Side-chain swaps in an antibody Fv against citrate lyase acyl carrier protein

The target was a bacterial citrate lyase acyl carrier protein, possibly one domain of it.

Target sequence: MEIYNKGIAGTLESSDAMITVEPNESGIELYVDSVVMNVYGRQIKELILKTLATLEVAKAKVTVIDKGALECTLKARLECAVYRSCDASRKNIPWENI

Starting Fv: VH: QVQLQESGPGLVKPSETLSLTCTVSGFGEDFVQWHWVRQAPGKGLEWLGVINNSENTYYNTPFTSRLTISVDTSKNQFSLKLSSVTAADTAVYYCARSYADVIDHWGQGTLVTVSS VL: EIVLTQSPDFQSVTPKEKVTITCRASQSVGTFLHWYQQKPDQSPKLLIKHASTLLSGIPSRFSGSGSGTDFTLTINSLEAEDAATYYCQQSFDGPWTFGQGTKLEIK

The predicted pose of the binder on its target:
Amino acid sequence: MEIYNKGIAGTLESSDAMITVEPNESGIELYVDSVVMNVYGRQIKELILKTLATLEVAKAKVTVIDKGALECTLKARLECAVYRSCDASRKNIPWENI
Amino acid sequence: QVQLQESGPGLVKPSETLSLTCTVSGFGEDFVQWHWVRQAPGKGLEWLGVINNSENTYYNTPFTSRLTISVDTSKNQFSLKLSSVTAADTAVYYCARSYADVIDHWGQGTLVTVSS
Amino acid sequence: EIVLTQSPDFQSVTPKEKVTITCRASQSVGTFLHWYQQKPDQSPKLLIKHASTLLSGIPSRFSGSGSGTDFTLTINSLEAEDAATYYCQQSFDGPWTFGQGTKLEIK
Repeated sequence: MEIYNKGIAGTLESSDAMITVEPNESGIELYVDSVVMNVYGRQIKELILKTLATLEVAKAKVTVIDKGALECTLKARLECAVYRSCDASRKNIPWENI
Repeated sequence: QVQLQESGPGLVKPSETLSLTCTVSGFGEDFVQWHWVRQAPGKGLEWLGVINNSENTYYNTPFTSRLTISVDTSKNQFSLKLSSVTAADTAVYYCARSYADVIDHWGQGTLVTVSS
Repeated sequence: EIVLTQSPDFQSVTPKEKVTITCRASQSVGTFLHWYQQKPDQSPKLLIKHASTLLSGIPSRFSGSGSGTDFTLTINSLEAEDAATYYCQQSFDGPWTFGQGTKLEIK
């Protein structure tokens, strides 16, 4: 899948995560801030990279603000943000306002 | 614009505690964490540990019994204490900042010599 | 603990040559691998983050590539000021670790 524009999913509420997906020139650039310090964040990083690979996303900038989300929540938010970022025909839909 | 500066004694006797402070300009961003890294003369970089603004810490395995990292957000400072030092602890000590798991700013470094 | 092994340990080079430094991780680090330059008596300086993203202000002759376990730093046309020690560093899993370093000298 190709990333055409900014896609956002999730919230900053407890037990949730906000994930932003944006176009990138080359490869995957991943930024994670979690209630679990980054040095403990291997499982979150693995989950995100695996999910992007499954969706065949080769180039993206992904920003994750995690407030203690379960892995299934993180995956669902990431998938949603990717889908919102891939459809150029949906640019006029106010997905970011929801 | 972020600047880090190490301070503390350059000479420490064996078995005593090495104590350093890092003063930071530009404190208080999201995604930031505060690191100590050292480099023995002629050797490579060794990561010691990290602290965030909520005082959560992670210490590299060889140092878990000797290392304490503290933060004082009101003074824009974080600190290192390494107890029971030996000559093997002689190194240049760097404080550093990470942003979203990337160390992007380093202090100048301060040489600490452990000598009996 | 993830061990990073750089190659070569040392290289003596002439200006304008292409220089390639490799970093091999003992297990996959994804793209959580960064490159630093350290000149004599100076602090490390971040050159490349996330394997391939060049920092602002770094000359375009520097580039990085790779993912997983095998990474490369390339200097396309070496300048005299590039004489330094280069380190890779992984931030995938704690403890964070550095490679042993690659020293470049100018002939």

The site spanned a strand surface, including target Glu29, Leu30, Tyr31 and Ile65, and a helix carrying target Arg42, Lys45, Glu46 and Leu49. Numbering ran sequentially along each chain and followed no antibody scheme. All structures and binding outcomes here were computational predictions, and none came from an assay. Each step was built on and compared with the template, the best design up to that point.

Step 1. Light-chain p.Phe32Ala removed a CDR-L1 ring that lay against target Leu30, Lys45 and Leu49. The short version: likely much worse binding. The variant could not be placed on the target with confidence. The ring probably filled a nonpolar patch between strand and helix that a methyl group could not span.

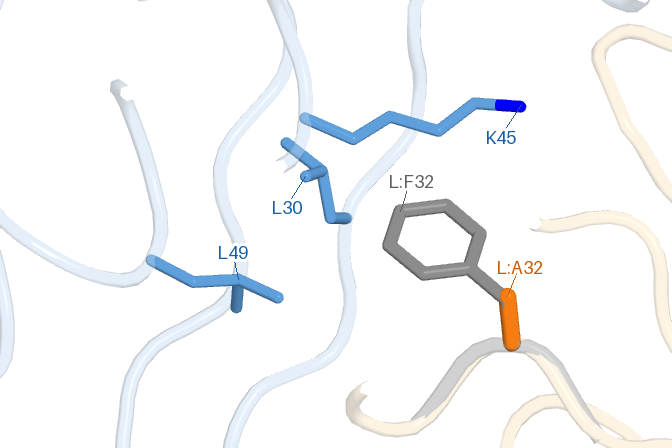
Light-chain p.Phe32Ala laid onto the template's pose, with the old side chain gray, the new one orange and target Leu30, Lys45 and Leu49 blue. Only one of the repeated predictions is pictured each time, with dashes for its possible hydrogen bonds; the discussion ignores those that don't recur across predictions.

Step 2. Heavy-chain p.Ala100Phe enlarged a CDR-H3 residue that touched only target Tyr31. On evaluation, the swap helped predicted binding greatly, and the variant became the template. The ring covered target Tyr31, Val32, Asp33 and Thr63. The pose shifted, with light-chain Ser52 gaining a hydrogen bond to target Ser26 and light-chain Thr53 meeting target Glu29. A broad, flat side chain likely buried strand surface that alanine had left open.

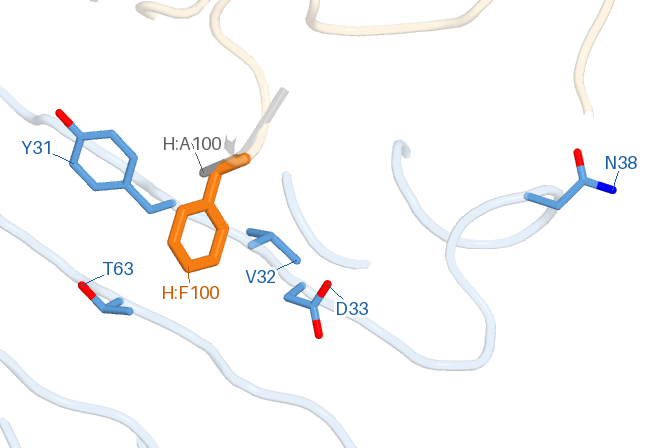
Heavy-chain p.Ala100Phe with target Tyr31, Val32, Asp33, Asn38 and Thr63.

Step 3. Heavy-chain p.Phe31Tyr and p.Phe100Pro were combined with light-chain p.Phe32Pro. Heavy-chain Phe31, in CDR-H1, had rested on target Asp33 and Ile65, heavy-chain Phe100 on the strand patch around target Tyr31, and light-chain Phe32 on target Leu30 and Lys45. Against the template, the variant was predicted to bind far more weakly. No reliable pose emerged. The prolines removed contacting rings and may have distorted their loops, although no swap was isolated here.

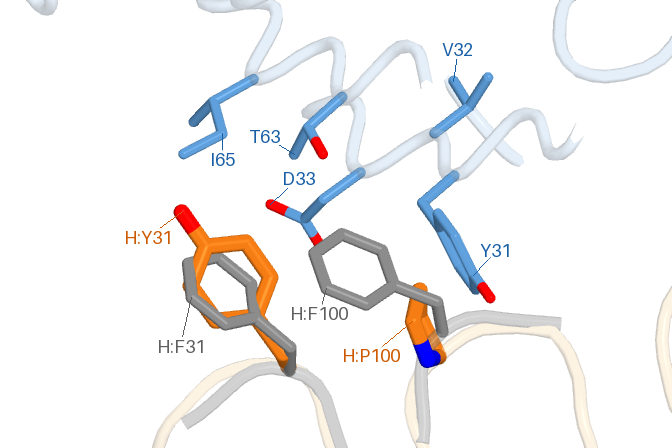
Heavy-chain p.Phe100Pro and p.Phe31Tyr laid onto the template's pose, with target Tyr31, Val32, Asp33, Thr63 and Ile65.

Step 4. Heavy-chain p.Tyr58Ala accompanied light-chain p.Phe32Asp and p.Phe92Leu. Heavy-chain Tyr58, in CDR-H2, had grazed target Asn38, and light-chain Phe32 had covered target Leu30 and Lys45. Light-chain Phe92, in CDR-L3, had lain along target Arg42, Lys45 and Glu46, its backbone hydrogen-bonded to the lysine. Our model estimated that the swaps sharply diminished binding. The new alanine touched target Tyr40, the aspartate formed a salt bridge with target Lys45, and the leucine touched only that lysine. A new charge pair apparently could not make up for the lost aromatic surface.

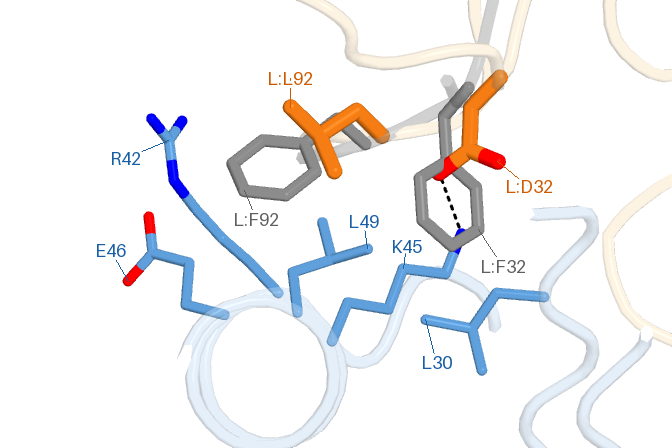
Light-chain p.Phe92Leu and p.Phe32Asp with target Leu30, Arg42, Lys45, Glu46 and Leu49.

Step 5. Light-chain p.Phe92Tyr added a hydroxyl to the ring lying along target Arg42, Lys45 and Glu46. Effect on affinity: little or none expected, so the template stood. Tyrosine kept the contacts with target Arg42 and Lys45 and hydrogen-bonded to target Glu46. Gains elsewhere came with losses, including the salt bridge from heavy-chain Asp101 to target Lys45. The retained ring probably did most of the work.

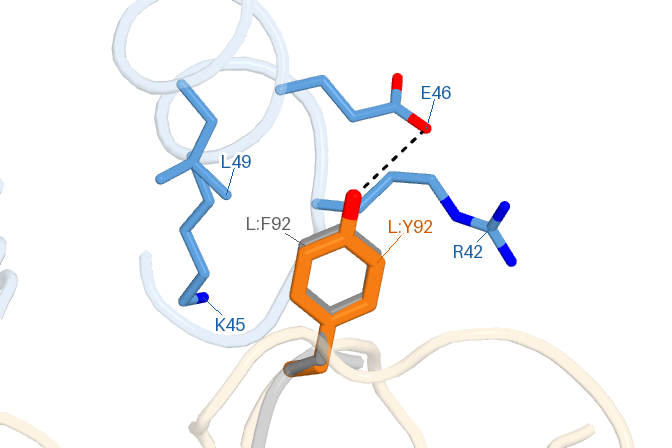
Light-chain p.Phe92Tyr with target Arg42, Lys45, Glu46 and Leu49.

Step 6. Heavy-chain p.Phe31Tyr, alone this time, altered the ring resting on target Asp33 and Ile65. In short, binding was likely unchanged, and the swap was not kept. Tyrosine touched the same residues, suggesting room for a hydroxyl but little use for it. This also pointed to the prolines as the likelier trouble in step 3.

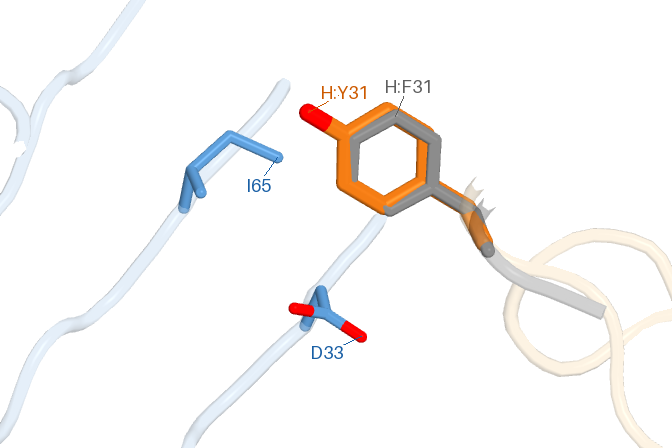
Heavy-chain p.Phe31Tyr with target Asp33 and Ile65.

Step 7. Heavy-chain p.Asn56Arg (CDR-H2) and p.Val102Ile (CDR-H3) joined light-chain p.Thr31Asn (CDR-L1). Of the old residues, only the threonine had a steady contact, a hydrogen bond to the backbone of target Ile28. When evaluated, the set neither helped nor hurt predicted binding and was left behind. The new asparagine preserved that bond, the arginine reached target Met37, and the isoleucine brushed target Tyr31. Lost CDR-L2 contacts with target Ser26 and Glu29 may have offset these additions.

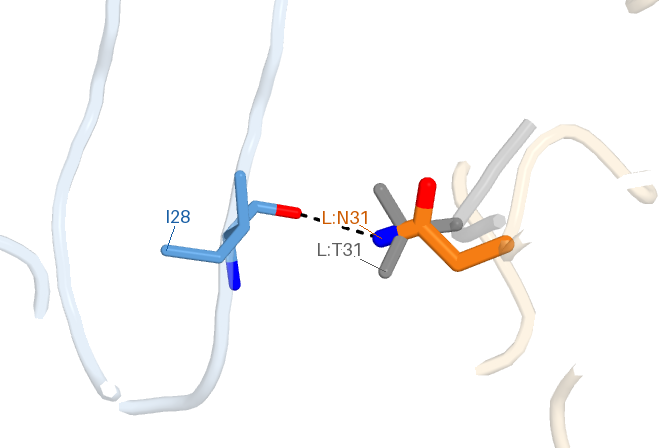
Light-chain p.Thr31Asn with target Ile28.

Step 8. Light-chain p.Gly94Leu put a side chain on a CDR-L3 position that had no consistent target contact. Compared with the template, the variant was predicted to bind more tightly, and it took the template's place. Leucine settled against target Asn38, which also gained a hydrogen bond from the backbone of heavy-chain Thr57. These contacts may have contributed, or replacing a flexible glycine may simply have steadied the loop.

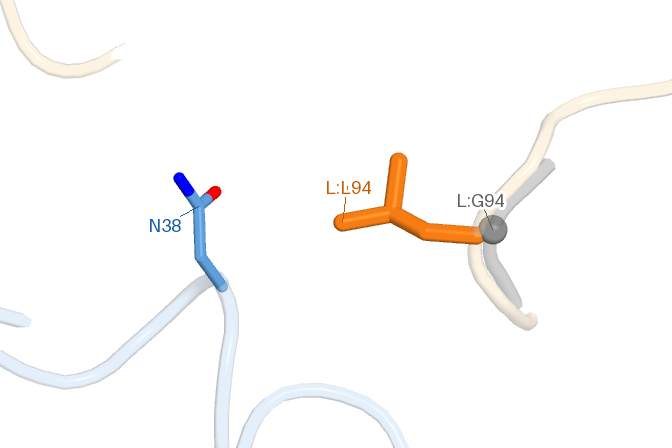
Light-chain p.Gly94Leu with target Asn38.

Step 9. Heavy-chain p.Asn56Arg was made alone, replacing a residue that now skimmed target Asn38. By our model's estimate, binding was greatly diminished. The arginine found no lasting partner and the pose moved, separating light-chain Leu94 from target Asn38 and heavy-chain Asp101 from target Lys45. Since arginine had been tolerated in step 7, its cost probably depended on the surrounding sequence, perhaps on the newly added leucine.

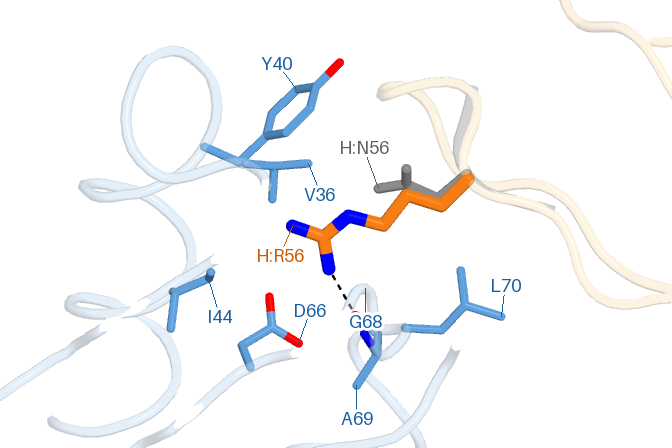
Heavy-chain p.Asn56Arg, with the old binder laid onto the new pose, among target residues including Val36, Tyr40, Ile44 and Asp66.

Step 10. Heavy-chain p.Phe100Gly deleted the ring covering target Tyr31, Val32, Asp33 and Thr63. Expected effect on affinity: strongly detrimental. Glycine scarcely reached target Tyr31 and Val32, and light-chain contacts with target Ser26, Ile28 and Glu29 were lost. The ring seemed both to bury the strand surface and to help seat the light chain.

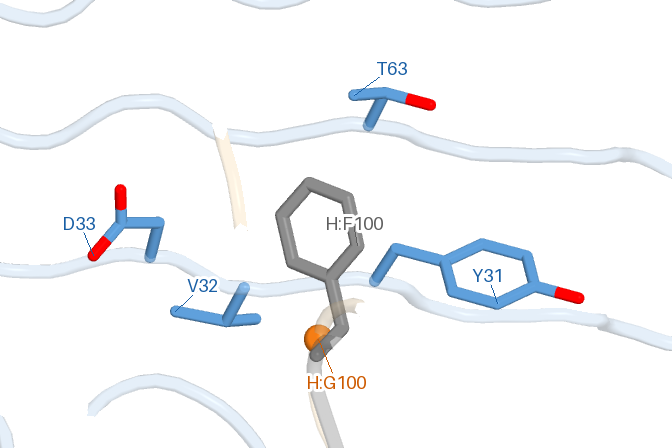
Heavy-chain p.Phe100Gly with target Tyr31, Val32, Asp33 and Thr63.

Step 11. Heavy-chain p.Phe31Asp and p.Phe100Arg came with light-chain p.Phe32Ser. The heavy-chain rings had covered the strands around target Tyr31, Asp33 and Ile65, and the light-chain ring had met target Leu30 and Lys45. The short version for this trio: likely far worse binding. In a shifted pose, the arginine lay against target Tyr31 and hydrogen-bonded to target Thr63, while the aspartate and serine made no stable contact. Polar groups seemed poor substitutes for the rings, though their separate costs were unresolved.

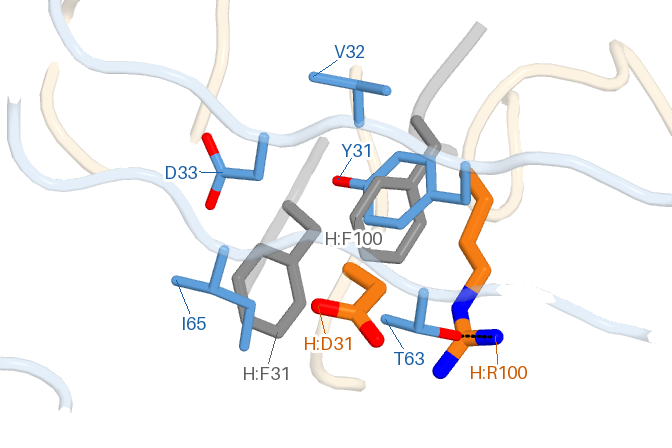
Heavy-chain p.Phe100Arg and p.Phe31Asp with target Tyr31, Val32, Asp33, Thr63 and Ile65.

Step 12. Light-chain p.Leu94Asn exchanged the leucine on target Asn38 for a polar residue of similar size. Evaluation indicated that it neither helped nor hurt modelled binding, and leucine stayed. Asparagine held no steady contact, and the bond from heavy-chain Thr57 to target Asn38 disappeared, while light-chain Phe32 regained target Leu49. The gain in step 8 may therefore have owed more to replacing glycine than to those particular contacts.

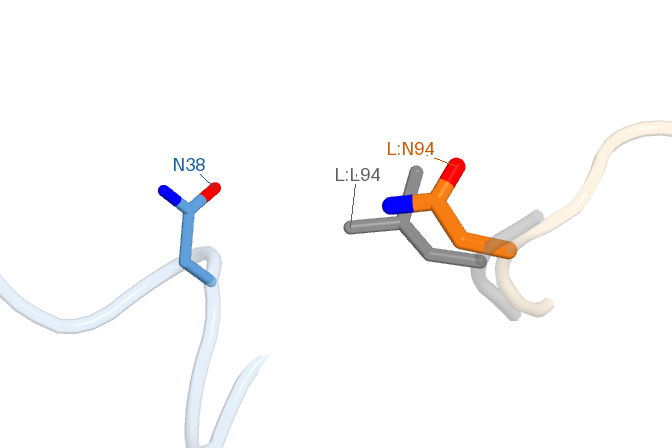
Light-chain p.Leu94Asn with target Asn38.

Step 13. Heavy-chain p.Phe100Ser put a small polar group in place of the ring on target Tyr31, Val32, Asp33 and Thr63. So, variant versus template: the variant was computed to bind much more weakly. Serine touched target Tyr31 and hydrogen-bonded to the backbone of target Val32, which apparently did not repay the lost packing. Heavy-chain Asp30 also came close to target Asp33, possibly adding repulsion.

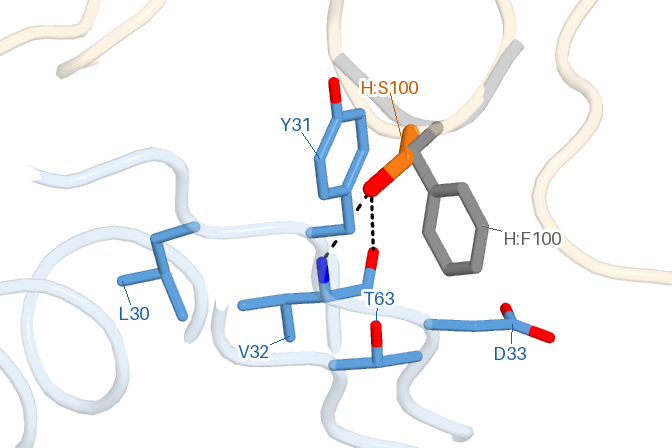
Heavy-chain p.Phe100Ser with target Leu30, Tyr31, Val32, Asp33 and Thr63.

Step 14. Heavy-chain p.Tyr58His was combined with light-chain p.Gly30Ala (CDR-L1) and p.Ser52Val (CDR-L2). The tyrosine had grazed target Asn38, the glycine had grazed target Leu49, and the serine had hydrogen-bonded to target Ser26. Our model estimated that the set boosted binding, and all three swaps entered the template. Each new residue made only glancing contact with the same partner, and the salt bridge from heavy-chain Asp101 to target Lys45 was lost. The contacts did not explain the gain, and no single swap could be credited.

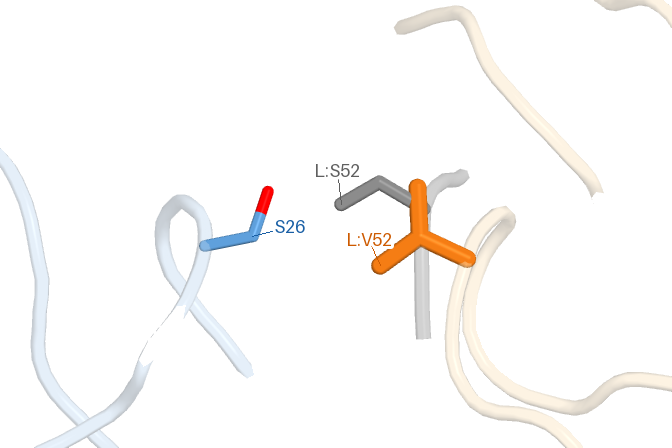
Light-chain p.Ser52Val with target Ser26.

Step 15. Heavy-chain p.Phe100Glu and p.Asp101Leu accompanied light-chain p.Thr53His. The phenylalanine had covered its strand patch, the aspartate had lightly touched target Leu30 and Tyr31, and the CDR-L2 threonine had hydrogen-bonded to target Glu29. Predicted effect on affinity: severely detrimental. The complex had no dependable pose. Trading the ring for a negative charge near target Asp33 was a plausible cause, though the other swaps may have contributed.

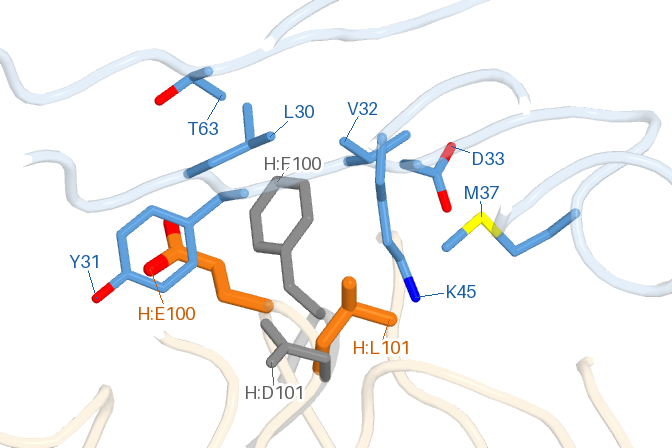
Heavy-chain p.Phe100Glu and p.Asp101Leu laid onto the template's pose, with target residues including Leu30, Tyr31, Asp33 and Thr63.

Step 16. Heavy-chain p.Phe31Tyr joined light-chain p.Ser91Ala and p.Phe92Gln. The heavy-chain ring had rested on target Asp33 and Ile65. Both light-chain residues had bonded to target Lys45 through their backbones, with the ring lying along target Arg42, Lys45 and Glu46. In brief: likely worse binding. Tyrosine kept the strand contacts and both backbone bonds survived, but glutamine lay against target Arg42 alone, and light-chain Gln27 lost its hydrogen bond to that arginine. Reduced coverage of the helix was a likely cause, though it was not isolated.

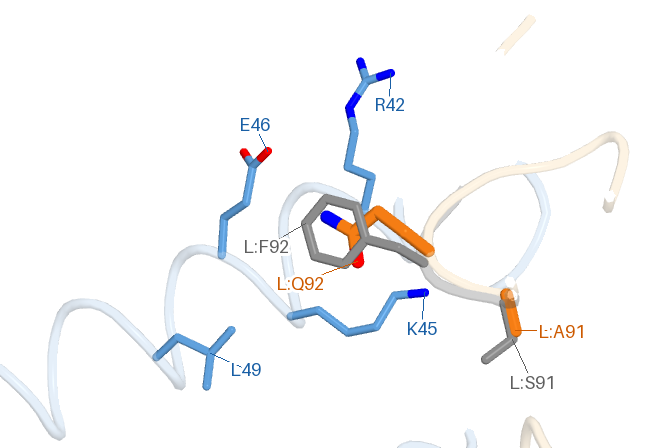
Light-chain p.Phe92Gln and p.Ser91Ala with target Arg42, Lys45, Glu46 and Leu49.

Step 17. Light-chain p.Phe92Val replaced the same ring on target Arg42, Lys45 and Glu46 with a short, branched side chain. On evaluation, the swap hurt predicted binding badly. The backbone bond to target Lys45 remained, but the side-chain packing vanished. Valine was probably too short to cover the hydrocarbon stems of these charged residues, so nonpolar character alone seemed insufficient.

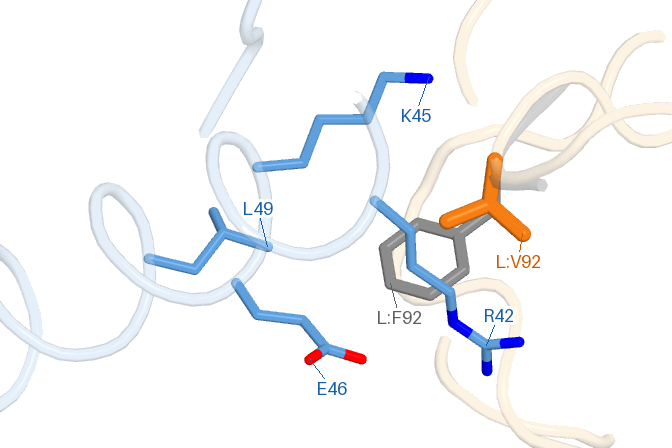
Light-chain p.Phe92Val with target Arg42, Lys45, Glu46 and Leu49.

Step 18. Heavy-chain p.Thr57Ala trimmed a CDR-H2 residue whose backbone hydrogen-bonded to target Asn38. Variant and template were predicted to bind about equally, and threonine was retained. The bond persisted, presumably because it did not require the threonine side chain.

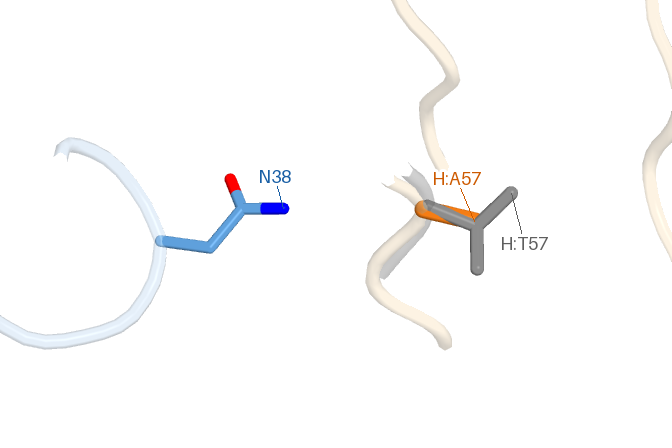
Heavy-chain p.Thr57Ala with target Asn38.

The best design was the template from step 14, predicted to bind far better than the start and with a confidently modelled interface. It carried heavy-chain p.Tyr58His and p.Ala100Phe, and light-chain p.Gly30Ala, p.Ser52Val and p.Gly94Leu.

Final Fv: VH: QVQLQESGPGLVKPSETLSLTCTVSGFGEDFVQWHWVRQAPGKGLEWLGVINNSENTHYNTPFTSRLTISVDTSKNQFSLKLSSVTAADTAVYYCARSYFDVIDHWGQGTLVTVSS VL: EIVLTQSPDFQSVTPKEKVTITCRASQSVATFLHWYQQKPDQSPKLLIKHAVTLLSGIPSRFSGSGSGTDFTLTINSLEAEDAATYYCQQSFDLPWTFGQGTKLEIK

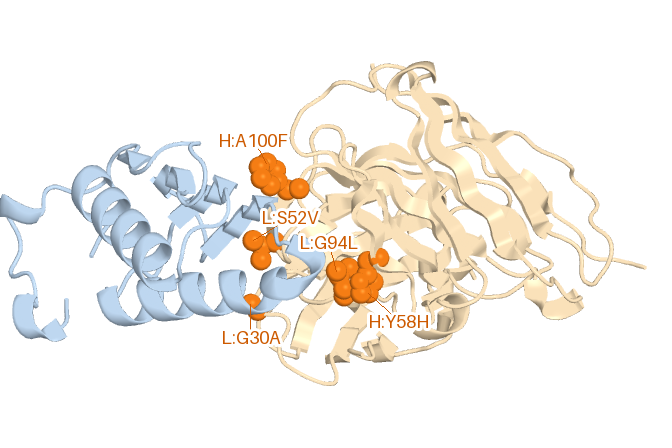
The whole final complex, with the target pale blue, the binder pale orange and the side chains that differ from the start as orange spheres.

Overall, the predictions favored an interface carried by aromatic rings: heavy-chain Phe100 on target Tyr31, Val32, Asp33 and Thr63, light-chain Phe32 on target Leu30 and Lys45, and light-chain Phe92 along the target helix. Tyrosine served about as well at light-chain position 92, and also at heavy-chain position 31, over target Asp33 and Ile65. Polar contacts surrounded these rings, including CDR-L3 backbone bonds to target Lys45 and a salt bridge from light-chain Asp93, which was never swapped, to target Arg42.

At the edges, the predictions favored leucine or asparagine over glycine at light-chain position 94, and heavy-chain His58 with light-chain Ala30 and Val52 as a group. They argued against arginine at heavy-chain position 56 in the design carrying light-chain Leu94. Above all, they disfavored trading the central rings for small, polar or charged side chains, even when the replacement offered a new hydrogen bond or salt bridge.